The starting design was an 87-residue helical minibinder that sat with its third and fourth helices against the target, a CopG-like ribbon-helix-helix domain-containing protein from Actinomycetota.

Target sequence: MDENELRKHVLGNKKTDRIIFAATPEMKSAIEKVAEEKCVSVSALLTSLALDELIANKELFEESGD

Starting binder sequence: SRRELLALESVIEFGIRLVSEAARRGESHEAPIARVIAILDSMARQGSRLADAIKKNAYVIQFGSPDPLEARREAEGLLGRIRKLLQ

The predicted pose of the binder on its target:
């Protein structure tokens, strides 16, 4: 599976689940500051970071023997 | 930098035109956004950290938007954020 196939697979049209994690006020503020610097929303920033990690581990999602 | 932001503004405006044209033709936004990503990738390889960040956001728009109209709305939001920094 190439990177774009993985991106499409995990970003598909069904956004029905949420992932929630606790953050200190300092972590939240820092994340917001980074997102502003990069001209992106916090949601877009976090999604792109998660996607990068999935791509780096794409072997976990590929069928054996292909 | 201001020069970098002006260049990125132009790239995103171009992308919005391409996605709008795809919407009018009933076509997917994925290929138009791939063209924009190629430009952003070239800028990132030349050292633009902001282009790299925007490229990563463009992937989210490309594959995470259900249709070209939603993709355009997301791109317009990005354009607005760029323009705010240019003020």
């Amino acid at each position: 599976m190439d990177e774009n196939e993985l991106r499409k697979h995990v970003l598909g049209n069904k956004k029905t689940d949420r992932i929630i994690f606790a953050a200190t006020p300092e972590m939240k503020s820092a994340i917001e500051k980074v997102a502003e610097e990069k001209c992106v929303s916090v949601s877009a920033l976090l999604t792109s970071l998660a996607l990068d990690e999935l791509i780096a581990n794409k072997e976990l999602f590929e069928e054996s023997g292909d | 930098s201001r020069r970098e932001l002006l260049a990125l503004e132009s790239v995103i405006e171009f992308g919005i035109r391409l996605v709008s044209e795809a919407a009018r033709r009933g076509e997917s936004h994925e290929a138009p956004i791939a063209r924009v990503i190629a430009i952003l990738d070239s800028m990132a390889r030349q050292g633009s950290r902001l282009a790299d960040a925007i490229k990563k956001n463009a992937y989210v728009i490309q594959f995470g938007s259900p249709d070209p109209l939603e993709a355009r709305r997301e791109a317009e939001g990005l354009l607005g954020r760029i323009r705010k920094l240019l003020q």

On binder helix 3, L50 and A53 lay by target K38, N57 met target V40, V60 rested on target T47 and S48, and K56 paired with target D52. Binder Y59 and F63 covered the target helix running from N4 to L11, where E30 of binder helix 2 reached target K8. From binder helix 4, L78, R81, I82 and L85 gathered around C39 in a target loop. All structures and outcomes here were computed, and none was measured in an experiment.

The first step examined N57E, and predicted binding was diminished. Binder N57 had leaned against target V40, whereas the glutamate variant could not be placed reliably on the target. A negative charge may have been harder to accommodate beside valine than a neutral amide.

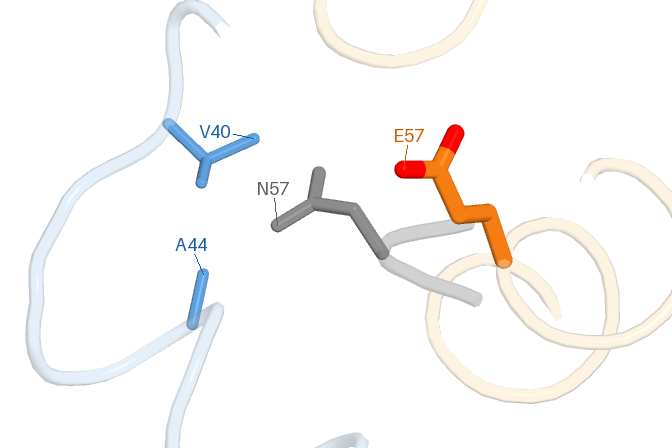
N57E beside target V40 and A44, with the old side chain gray, the new one orange and target residues blue. Dashes in these pictures mark polar contacts in a single prediction; the text follows the consensus of the predictions, so the two can differ.

Adding R81A to the starting design was expected to make binding weaker. Binder R81 had lain along target C39 and V40 and hydrogen-bonded to the C39 backbone. No dependable complex emerged for the variant, but alanine has neither the reach nor a side-chain donor, so it probably left that loop less well covered.

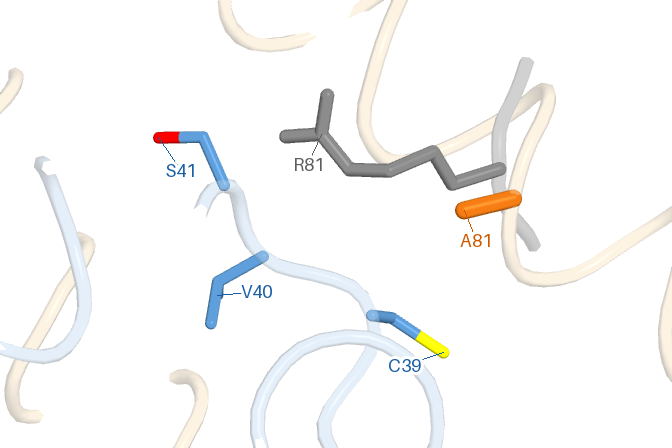
R81A with target C39, V40 and S41.

Once Y59Q was made, the modelled binder gripped the target more loosely than the current lead, still the starting design. Binder Y59 had rested against target R7, and the variant's placement was uncertain. An aromatic ring offers arginine a broad, flat surface that glutamine presumably could not replace.

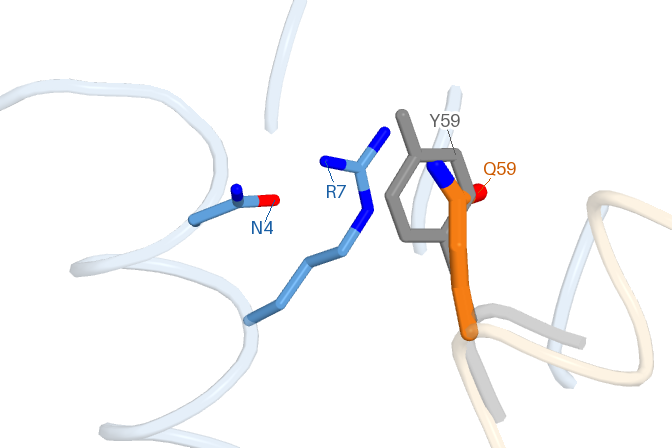
Y59Q near target N4 and R7.

With L50R in place, the binder was predicted to bind far better, and this variant became the current lead. Leucine had touched target K38 and C39. Arginine instead formed a salt bridge with target E37 and a hydrogen bond to its backbone, likely a better match for an acidic residue near the end of a helix. Further along helix 3, binder K56 settled against target D52, and binder N57 gained contact with target A44.

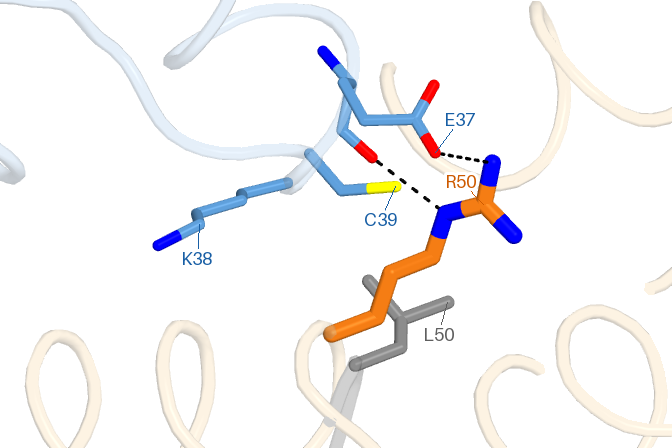
L50R with target E37, K38 and C39.

The L78W/R81W variant of the new lead showed greatly reduced binding in the predictions. Both helix 4 residues had contacted target C39, with R81 also supplying its hydrogen bond, and no convincing bound arrangement remained. Two tryptophans may have crowded the target loop, though their separate effects could not be told apart.

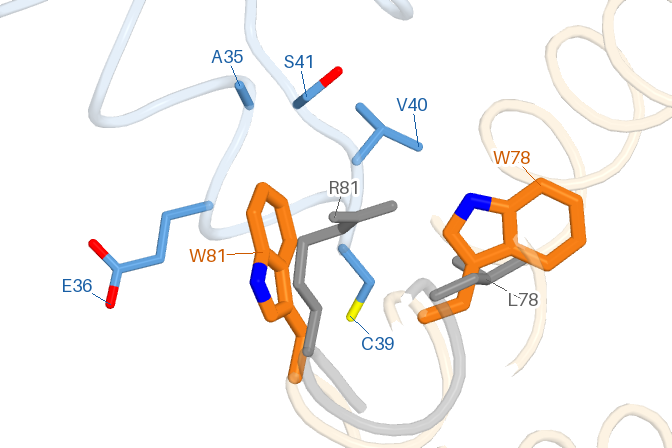
L78W/R81W with target A35, E36, C39, V40 and S41.

The next step examined A53W, which sharply diminished computed binding. The small methyl group of binder A53 had sat directly against target K38. The variant had no trustworthy docked position, so a lack of room for the large ring was only an inference.

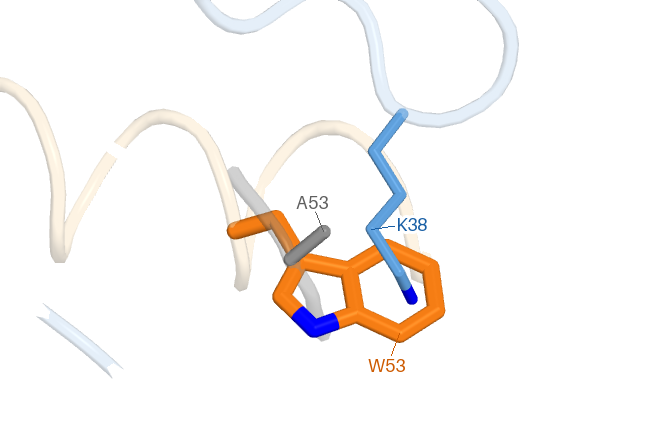
A53W next to target K38.

Adding Y59A/F63E was predicted to make binding much weaker. Binder Y59 had covered target R7, while F63 had spanned target N4, R7, K8 and L11. With both rings gone, the binder could not be positioned with any certainty. Glutamate might seem suited to the nearby positive charges, but this patch appeared to depend on nonpolar contact with the leucine and the long stems of the basic side chains.

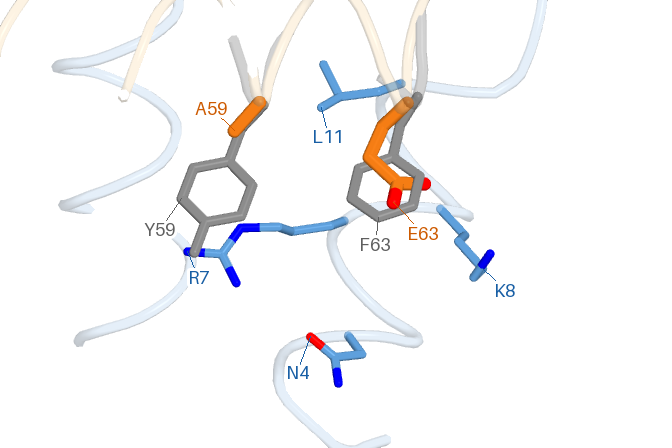
Y59A/F63E facing target N4, R7, K8 and L11.

Once K56T/G64E was made, the predicted grip was far looser than that of the current lead. Binder T56 touched target T47 and hydrogen-bonded to target S48, but the lysine's salt bridge to target D52 was gone. Binder E64 paired with target K15, where glycine had only grazed target L11. Elsewhere, binder R50 gained contact with target K38, but V60 lost target T47 and F63 lost target N4 and R7. Like charges also drew together, binder D52 near target D52 and binder K55 near target R7. The new polar contacts apparently did not repay these disturbances, and neither swap could be blamed alone.

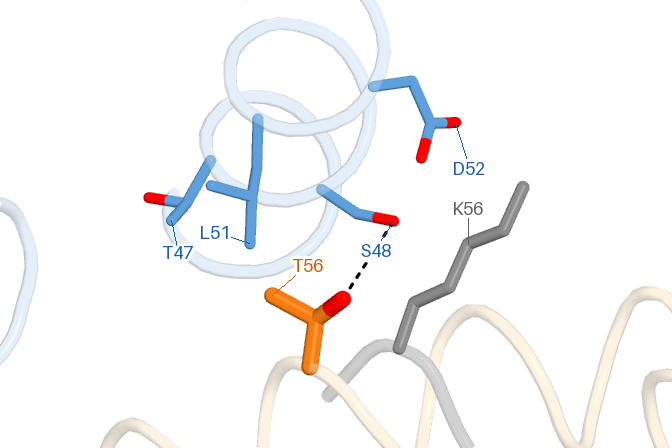
K56T with target T47, S48, L51 and D52.

With F63M in place, the binder was expected to bind worse. Methionine kept the contacts with target R7, K8 and L11 but no longer reached N4. Hydrophobic character alone seemed insufficient here, and the breadth and rigidity of the ring probably mattered too.

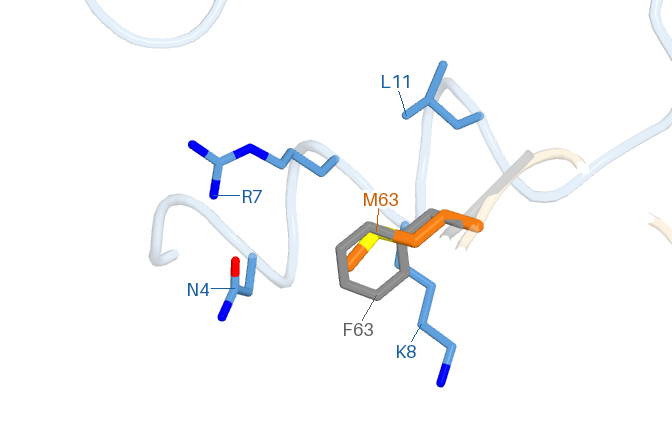
F63M against target N4, R7, K8 and L11.

The F63R variant showed a large drop in predicted binding. Where the ring had bridged the target helix, the calculation now gave no reliable contacts to inspect. Arginine would have brought a positive charge toward target R7 and K8 and offered a poor partner for L11, which could explain why it fared worse than methionine.

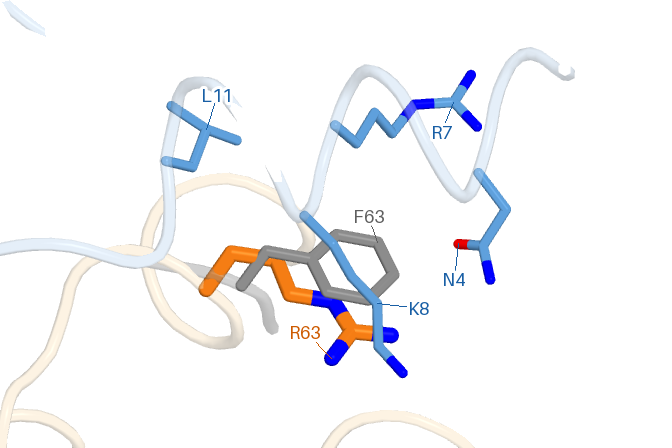
F63R with target N4, R7, K8 and L11.

When E21R was examined, modelled binding was strongly diminished. Neither side chain at this helix 1 position held a consistent contact with the target, so direct contacts did not explain the result. Binder R49 did come close to the similarly charged target K38, suggesting a possible indirect effect of the charge reversal.

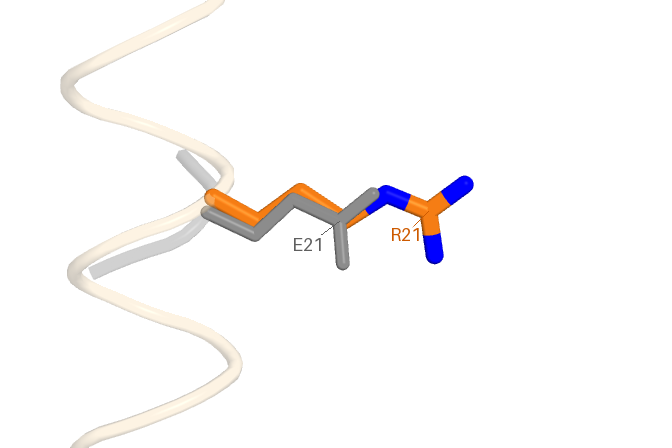
E21R on the binder, with no target residue near enough to draw.

Adding E30R was computed to make binding weaker. Binder E30 had formed a salt bridge with target K8. Arginine still touched that lysine, but it put two positive charges side by side, most likely turning an attraction into a repulsion.

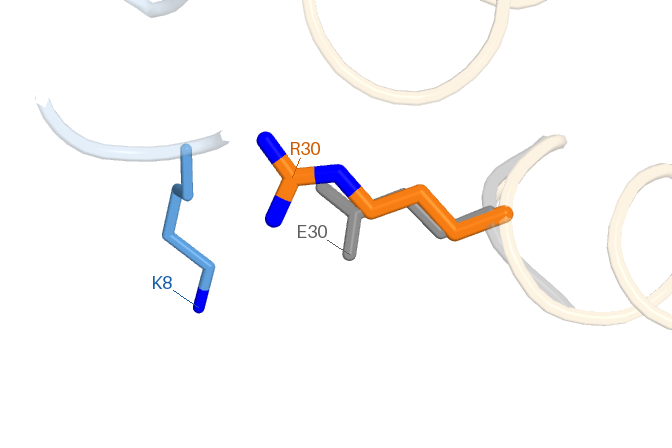
E30R beside target K8.

Once R50V/Y59S was made, the binder was predicted to hold the target much more loosely than the current lead did. Valine could not reproduce the salt bridge and hydrogen bond to target E37, and serine lacked the ring that had met target R7. No credible complex was obtained. Earlier single swaps at both positions suggested that each loss contributed.

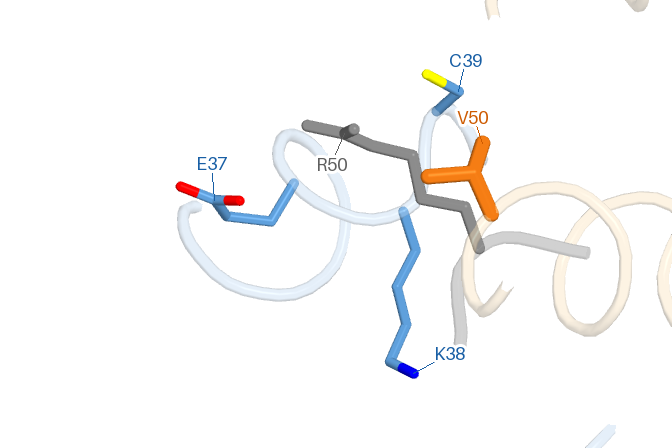
R50V with target E37, K38 and C39.

With L78I in place, the modelled binder bound the target better, and the swap joined L50R in the current lead. Leucine had pressed against target C39, whereas isoleucine only brushed it. Binder R81 also lost its hydrogen bond to the C39 backbone, and binder L85 lost contact with the same residue. These losses did not account for the gain, although the differently branched side chain may have altered how helix 4 sat.

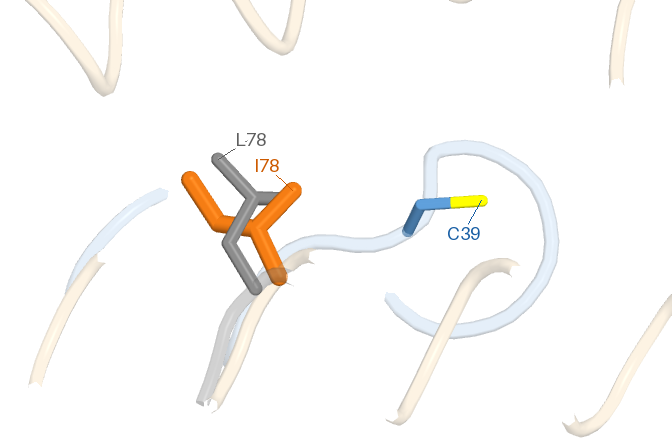
L78I beside target C39.

The V60I/P66A variant showed improved predicted binding, and both swaps were carried into the current lead. Binder I60 kept valine's contact with target T47 and extended to A44, plausibly filling a small gap with its extra carbon. Binder K56 gained contact with target S48, and binder L85 with target E37 and C39. Position 66, in a binder loop, had no persistent target contact before or after. Removing proline could still have relaxed that loop, so the credit stayed with the pair.

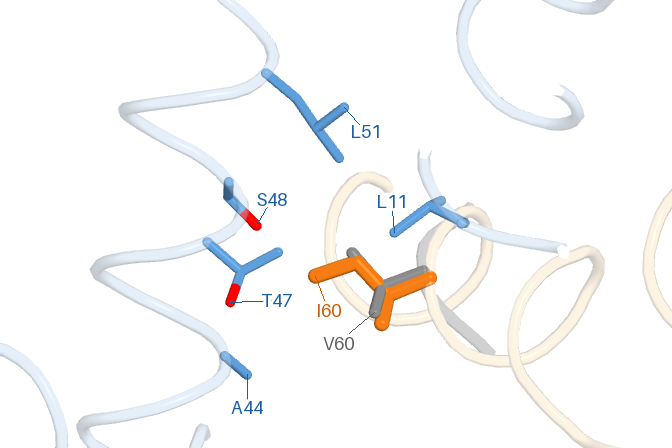
V60I among target L11, A44, T47, S48 and L51.

A further step examined N57S/L85K, and predicted binding was essentially unaffected, so the current lead was kept. Binder S57 only skimmed target V40 and A44, which asparagine had contacted fully. Binder K85 retained leucine's contacts with target E37 and C39 and added salt bridges to target E36 and E37. Binder R50 also picked up target K38, while binder I54 lost target C39. Gains and losses may have cancelled, or both swaps may have mattered little.

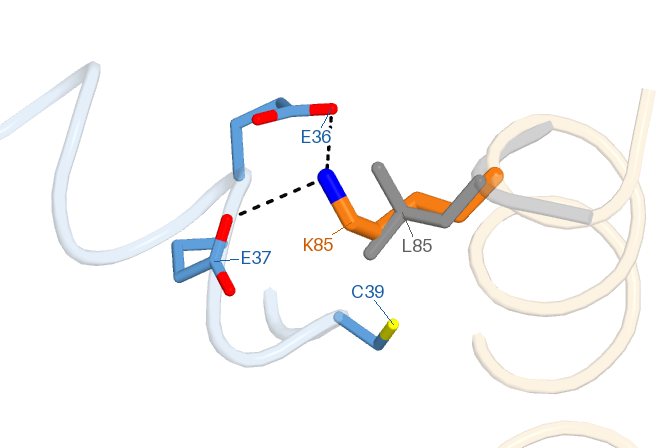
L85K with target E36, E37 and C39.

The best design overall carried L50R/V60I/P66A/L78I. It had a confidently modelled interface and was predicted to bind far better than the starting design.

Final binder sequence: SRRELLALESVIEFGIRLVSEAARRGESHEAPIARVIAILDSMARQGSRRADAIKKNAYIIQFGSADPLEARREAEGILGRIRKLLQ

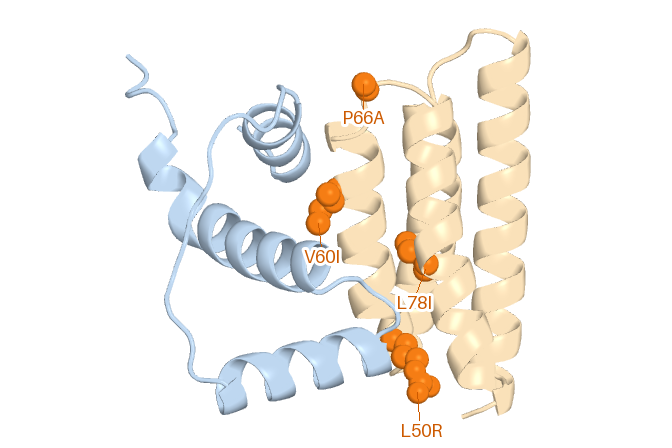
The whole final complex, with the target pale blue, the binder pale orange and side chains that differ from the start as orange spheres.

Taken together, the predictions favored a binder that laid helix 3 across the target with well-matched charges. Arginine at binder position 50, facing target E37, gave the one large gain, alongside the existing pairs of binder E30 with target K8 and binder K56 with target D52. Aromatic rings were preferred at binder positions 59 and 63, over the target helix from N4 to L11. Between these anchors, the favored binder had a small residue at 53, a neutral polar one at 57 and isoleucine at 60, the last tested only with alanine at 66. Around the target's C39 loop, it had isoleucine at 78 and a long arginine at 81, supported by nonpolar contacts from I54, I82 and L85.

The predictions argued against tryptophan at binder position 53 or at 78 and 81 together, glutamate at 57, arginine at 21, 30 or 63, and the loss of either aromatic ring. New salt bridges brought no predicted gain in the variants that also gave up neighboring packing along helix 3.